# Designing a minibinder for a probable inosine/xanthosine triphosphatase

The target is a probable inosine/xanthosine triphosphatase from Actinomycetes.

Target sequence: MMVAVGSTNPVKTEAARQAFGHAWPGASLDVEPVTVRSGVPEQPMSDLECIEGARNRAILAREALDAEYGVGLEAGLVHVGGLWFNCGWAVVTDATFREGIGSTFRVPVPTVVVRKVERGAELAEVMDEVLGENDARSAGYFGVLTGGAVTRLRASTDAVVAALAPFAHQALFDWLPRDNG

Starting binder: MSDDDDDDEPFTDATKRRFDRRYARVLRRMLARVERRMVADGDPTPEERAEYRRVLHFLREVERALAR

Co-folded model of the target and the binder:
Amino acid sequence: MMVAVGSTNPVKTEAARQAFGHAWPGASLDVEPVTVRSGVPEQPMSDLECIEGARNRAILAREALDAEYGVGLEAGLVHVGGLWFNCGWAVVTDATFREGIGSTFRVPVPTVVVRKVERGAELAEVMDEVLGENDARSAGYFGVLTGGAVTRLRASTDAVVAALAPFAHQALFDWLPRDNG
Amino acid sequence: MSDDDDDDEPFTDATKRRFDRRYARVLRRMLARVERRMVADGDPTPEERAEYRRVLHFLREVERALAR
């Protein structure tokens, strides 16, 4: 089973490998990274922007390798109920262009961090400055803010596991094209 | 480098437009492959028709963005 991942980030490729391993226990997995562009800003500021970027990566990665599945992952900031959160999104596509979408849990983002990111700063860099951490990029926002309780790998794996759920329950999902909205 | 390793370039209208043009070419190739299978079979299955609709939907979204 060939799975193309639209990123060369080893955390994202390992997340896909672990999630597909849960969905297909005992399968021989060939998880291959592909350099692709997302078509969205580097710091997405909405769930829809994250999903769009993840979808573009999944489709382009699958096409590049003629894989059975394509996987895209994007993380961004999202405004819900007057508060800001960091949330990751995964999209899984197959050879017939069916699509599964799943997310991480949401982690609160301090207002001071949001203000800096809105001015163009990168989330990991801002977290290093605000929290006095030197490894926010490698540990990820989730790891830094939760004191190591949740790693970026675990959060990314959960998102891909959720995105794979429709493929395990194909008769329950209609697989029809979705309008923007 | 950012979390997504290939994005050193600032995100601009020009980079988005270049992306959309390339993406549309990829989607057109995908759609053409689906169409050839459907024509070759002479009577497309419901799943083949659904596949065509899904690819066409993605292509139409990108074409709409390019028309702006």

All structures and binding effects described here are computed, not measured.

## The helical face

Is F19Y predicted to be beneficial, detrimental or neutral? Detrimental, by a large margin against the template (the best design so far, here the starting binder). Phe19, in the binder's first helix, packs against the target's Arg37, Ser38, Gly39, Asn56 and Leu60. Tyrosine keeps only Arg37 and Gly39, and the binder's Glu9 loses its salt bridge to Arg37. This snug site probably has little room for an added hydroxyl.

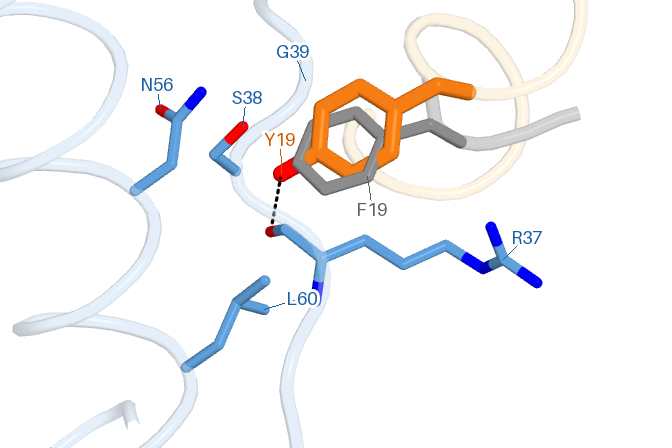
F19Y beside target residues Arg37, Ser38, Gly39, Asn56 and Leu60, with the old side chain gray, the new one orange and the target blue. These views use one predicted model apiece and draw its polar contacts as dashes; only those that persist from model to model count as bonds in the text.

Would a variant with F19Y, R33Y and R53K be preferred over the template? No, the template is predicted to bind far better. The variant finds no reliable placement, so its contacts cannot be read. In the template, Arg33 forms a salt bridge with the target's Glu63, which tyrosine cannot do, while Arg53 only grazes the target's Pro177. F19Y is costly alone, but the share of each mutation here is unknown.

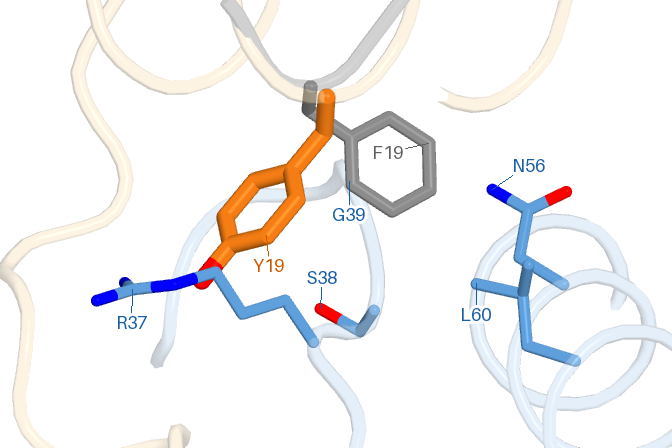
F19Y, with the variant laid onto the template's pose, near the target's Arg37, Ser38, Gly39, Asn56 and Leu60.

Consider E51L. Does it raise, lower or preserve predicted binding? It lowers it sharply. Glu51, in the second helix, rests against the target's Thr96, and with leucine the model cannot dock the binder with confidence. A polar side chain may suit this spot better, though that modest contact does not explain so large a loss.

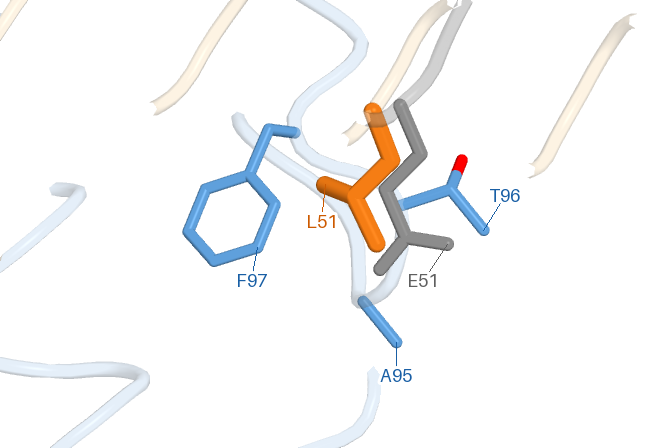
E51L, with the variant laid onto the template's pose, near the target's Ala95, Thr96 and Phe97.

## The acidic N-terminal loop

Is D3G a favourable change? No, it is predicted to be strongly unfavourable. The binder's Asp3 hydrogen-bonds to the target's Asn9 and forms a salt bridge with Arg152. With glycine the pose shifts, and the residue merely brushes the target's Glu42, Pro44, Glu74 and Ala75. Removing the carboxylate and adding backbone flexibility probably frees the loop from an anchor.

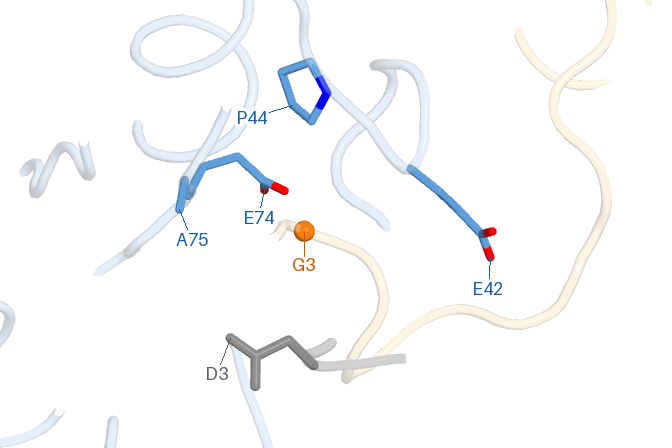
D3G, with the old binder laid onto the new pose, near the target's Glu42, Pro44, Glu74 and Ala75.

Does D4E enhance binding? No, it greatly reduces predicted binding. The binder's Asp4 forms salt bridges with the target's Lys12 and Arg57. Glutamate keeps them and even escapes the like charge of Glu74. Farther away, the binder's Arg54 loses its hydrogen bond to the Trp175 backbone. The local contacts do not explain the drop, a reminder that conserving charge does not guarantee a harmless mutation.

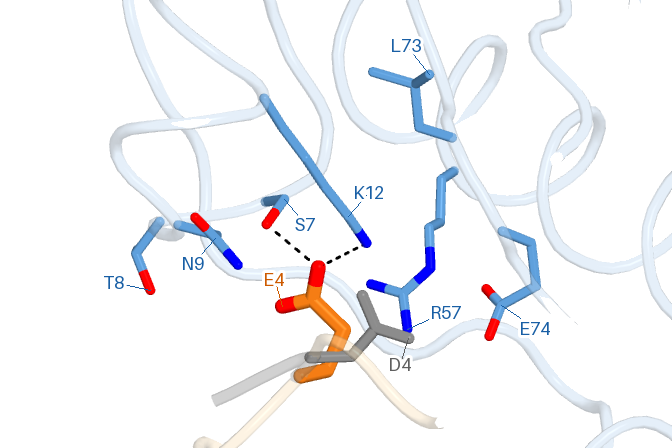
D4E among target residues including Asn9, Lys12, Arg57 and Glu74.

Do S2D, K16L and E61R together improve recognition of the target? No, predicted recognition becomes much worse, and no dependable pose emerges. In the template, Ser2 lies against the target's Glu42, where aspartate could be repelled. Lys16, in the first helix, forms a salt bridge with Glu52 and a hydrogen bond to the Gly39 backbone, neither possible for a leucine side chain. Glu61 hardly reaches the target's Asn180. No mutation can be singled out.

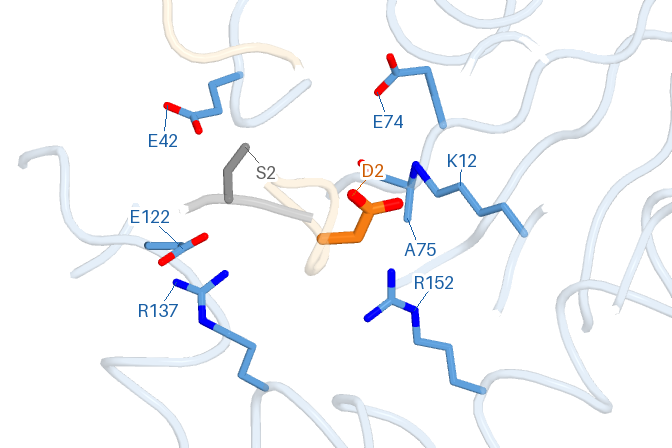
S2D, with the variant laid onto the template's pose, near target residues including Lys12, Glu42, Glu74 and Arg152.

## The first helix and the loop leading into it

Which label fits R33N: beneficial, detrimental or neutral? Strongly detrimental, in the prediction. The binder's Arg33 pairs with the target's Glu63, despite lying near the positive Arg62. The shorter, uncharged asparagine makes no lasting contact. The binder's Arg29 takes up a salt bridge to Glu63, but this apparently cannot replace the reach and charge of Arg33.

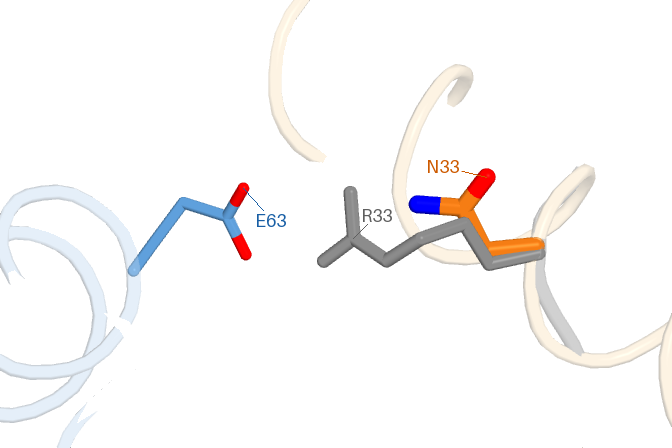
R33N beside the target's Glu63.

Would a variant with F11L, F19Y and Y23W engage the target better than the template? No, the template is predicted to bind far better, and the variant's placement is uncertain. Phe11 normally covers the target's Gly39, Val40 and Pro41, while Tyr23 hydrogen-bonds to Asn56 and packs against it, Ile59 and Leu60. Leucine gives up a flat ring, and tryptophan swaps a hydroxyl for bulk. With F19Y also present, neither can be judged separately.

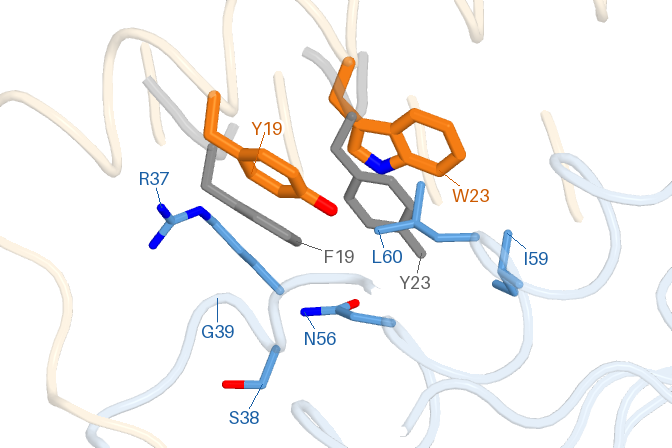
F19Y and Y23W, with the variant laid onto the template's pose, near target residues including Gly39, Asn56, Ile59 and Leu60.

Consider E9W. Is binding expected to rise, fall or hold? It is expected to fall steeply. Glu9, in the binder's loop, forms a salt bridge with the target's Arg37, and the tryptophan variant yields no trustworthy pose. An aromatic ring can stack on arginine, but here the negative charge seems to matter more.

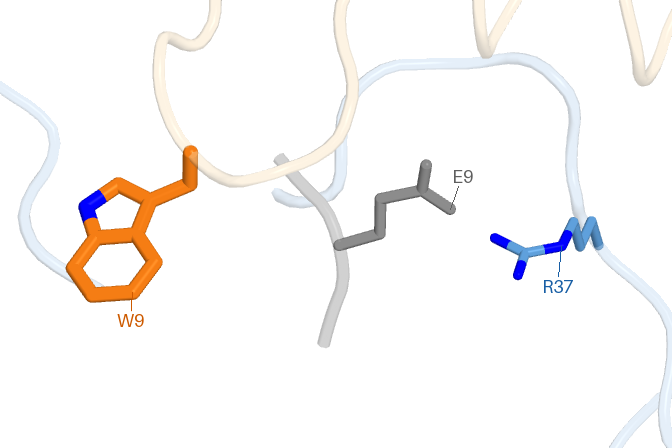
E9W, with the variant laid onto the template's pose, beside the target's Arg37.

Is F11Y a favourable change? Yes, it is predicted to be favourable, and the variant becomes the template. Tyr11 keeps the packing on the target's Val40 and Pro41 but leaves Gly39. The binder's Glu9 now also packs against Arg37, and His57 trades a hydrogen bond to the Arg178 backbone for one to Asp179. The hydroxyl has no evident partner, so the gain may come from a small adjustment in fit. The same substitution thus fares very differently at positions 11 and 19.

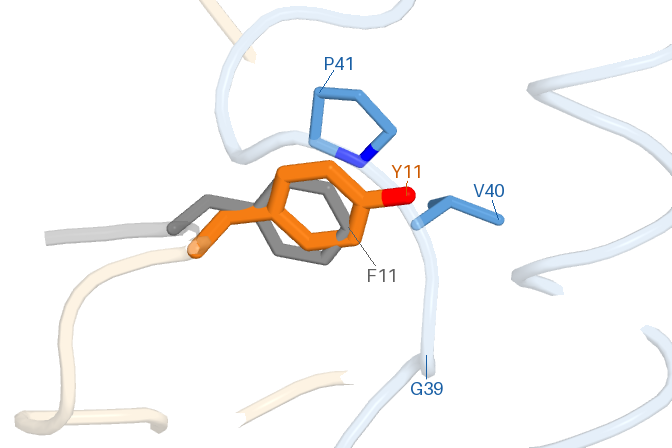
F11Y beside the target's Gly39, Val40 and Pro41.

## The second helix and the loop's aspartates

Does R54A enhance binding? No, predicted binding falls far below that of the Tyr11 template. The binder's Arg54 hydrogen-bonds to the backbone of the target's Thr96 and Phe97 and packs along Phe97, Arg98 and Pro177. Alanine keeps only the packing on Phe97 and Pro177. The binder's His57 and Glu61 also lose hydrogen bonds to Asp179 and Asn180, suggesting that arginine helps seat this part of the helix.

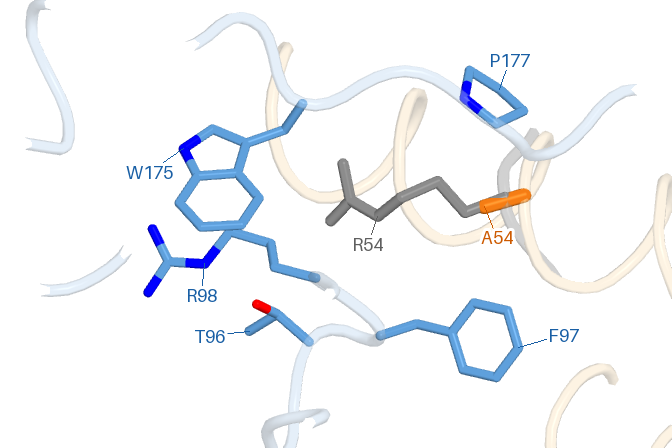
R54A among the target's Thr96, Phe97, Arg98, Trp175 and Pro177.

Does D5N improve recognition? No, predicted recognition is about the same, and the template stays. The binder's Asp5 has no consistent partner in this template. Asparagine packs against the target's Glu42, while the binder's Glu61 loses its hydrogen bonds to Asn180. The charge at position 5 appears dispensable here.

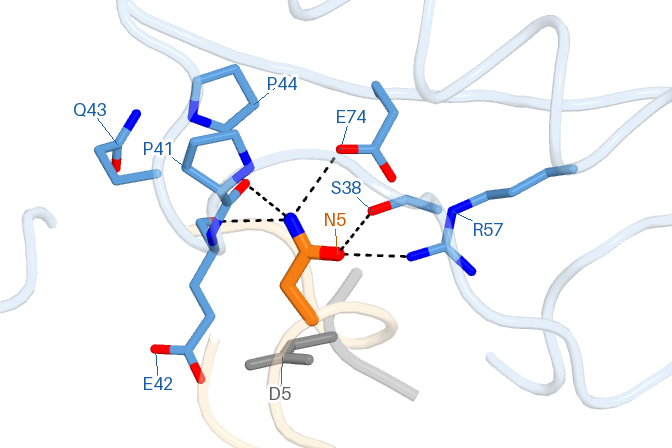
D5N near target residues including Pro41, Glu42, Gln43 and Arg57.

Is D7E beneficial, detrimental or neutral? Roughly neutral, by prediction, so it is not kept. In the current template, the binder's Asp7 packs against the target's Arg37 and forms a salt bridge with it. The longer glutamate only skims Arg37. This salt bridge seems less important than its presence suggests, perhaps because the binder's Glu9 also engages that arginine.

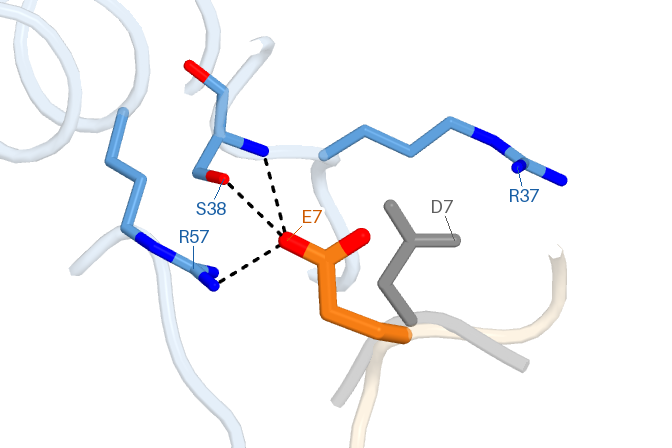
D7E near the target's Arg37, Ser38 and Arg57.

Would a variant with E51D, H57F and E61D be preferred? No, the template is predicted to bind much better. Asp51 still rests on the target's Thr96. Phe57 packs against Pro177 and Arg178 but cannot make histidine's hydrogen bond to Asp179. The shorter Asp61 falls out of contact, giving up hydrogen bonds to Asn180 along with a like-charge approach to Asp179. Lost polar contacts are a plausible cause, though the mutations are not separated.

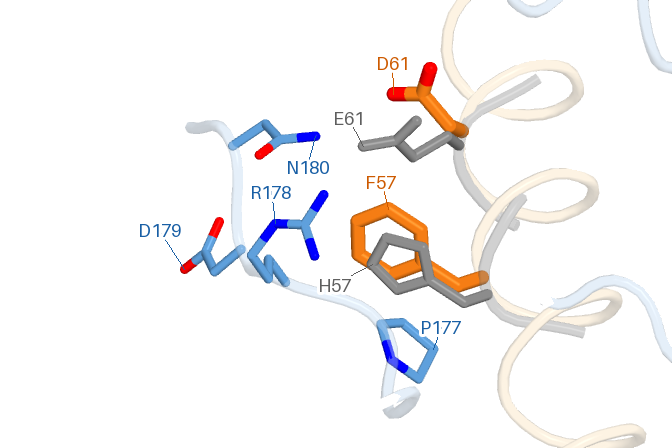
H57F and E61D beside the target's Pro177, Arg178, Asp179 and Asn180.

## The N-terminus and the periphery

Consider M1S. Does it raise, lower or preserve predicted binding? It raises it, and Ser1 joins Tyr11 in the template. The binder's Met1 makes a backbone hydrogen bond to the target's Gln43, whereas Ser1 makes one to Glu74. Since both bonds use the binder's backbone, the small, polar side chain may help simply by letting the chain end settle in a better place.

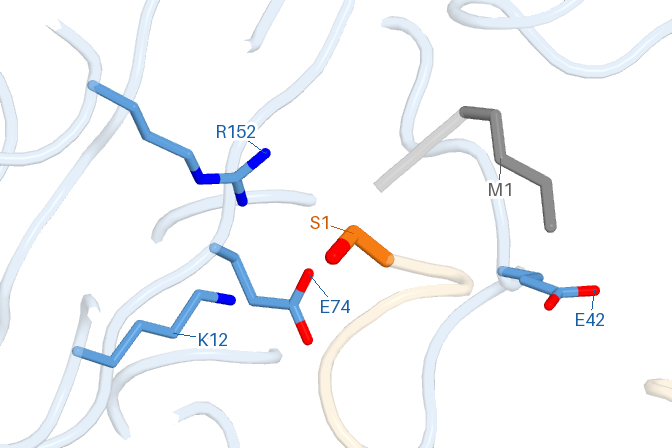
M1S, with the old binder laid onto the new pose, near the target's Lys12, Glu42, Glu74 and Arg152.

Are D5N, P44G and R53A favourable in combination? Yes, they are predicted to be favourable, and all are kept. In the Ser1 template, Asp5 forms a salt bridge with the target's Arg57. Asn5 instead hydrogen-bonds to Thr8, and the binder's Asp6 takes over the pairing with Arg57. The binder's position 44 makes no regular contact before or after, and Ala53 just grazes the target's Pro177. The rearranged loop may help, but D5N alone is neutral on the previous template, so the credit stays with the combination.

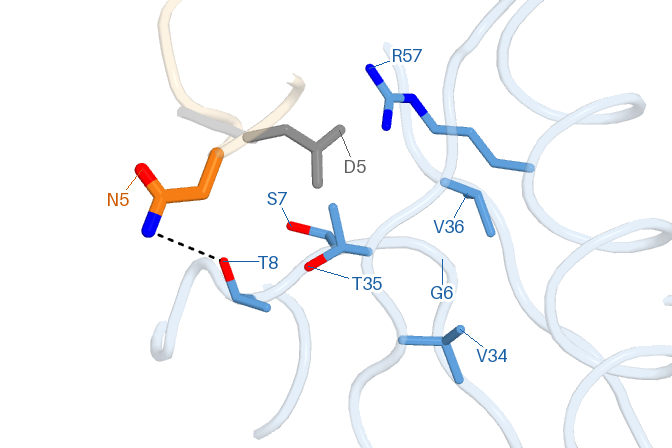
D5N near target residues including Ser7, Thr8 and Arg57.

## What the target wants from a binder

The best design overall carries M1S, D5N, F11Y, P44G and R53A. It has a confidently modelled interface and is predicted to bind far better than the starting binder.

Final binder: SSDDNDDDEPYTDATKRRFDRRYARVLRRMLARVERRMVADGDGTPEERAEYARVLHFLREVERALAR

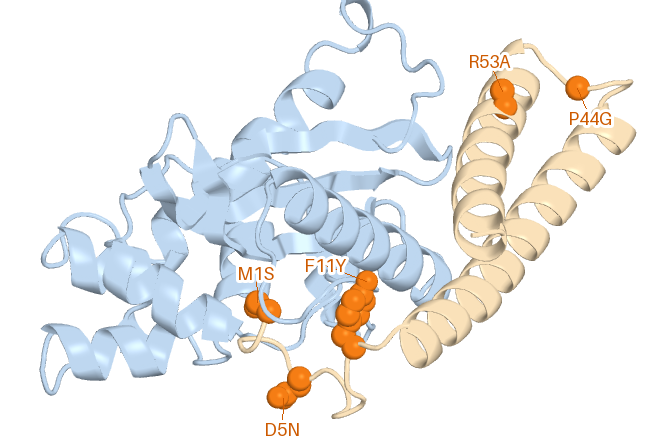
The final complex, with the target pale blue, the binder pale orange and the side chains that differ from the start as orange spheres.

The predictions favor an acidic loop matched to the target's positive residues: Asp3 for Arg152, Asp4 for Lys12 and Arg57, and Glu9 for Arg37. Serine is preferred to methionine at position 1, and tyrosine to phenylalanine at position 11, over the target's Val40 and Pro41. Positions 5 and 7 tolerate conservative changes.

In the helices, they favor Phe19 between the target's Arg37–Gly39 loop and its Asn56 and Leu60, Arg33 opposite Glu63, Glu51 against Thr96, and Arg54 reaching the backbone around Phe97. The binder's Val26, Leu27, Met30, Val55 and Phe58 provide hydrophobic packing around the target's Ile59, Leu60 and Phe97, though none is varied here. Its Lys16, Tyr23 and His57 supply polar contacts, but are altered only in combinations.

The predictions argue against a hydroxyl at binder position 19, shortening Arg33 or Arg54, removing Asp3's side chain, lengthening Asp4, and replacing Glu9 or Glu51 with a bulky hydrophobic residue.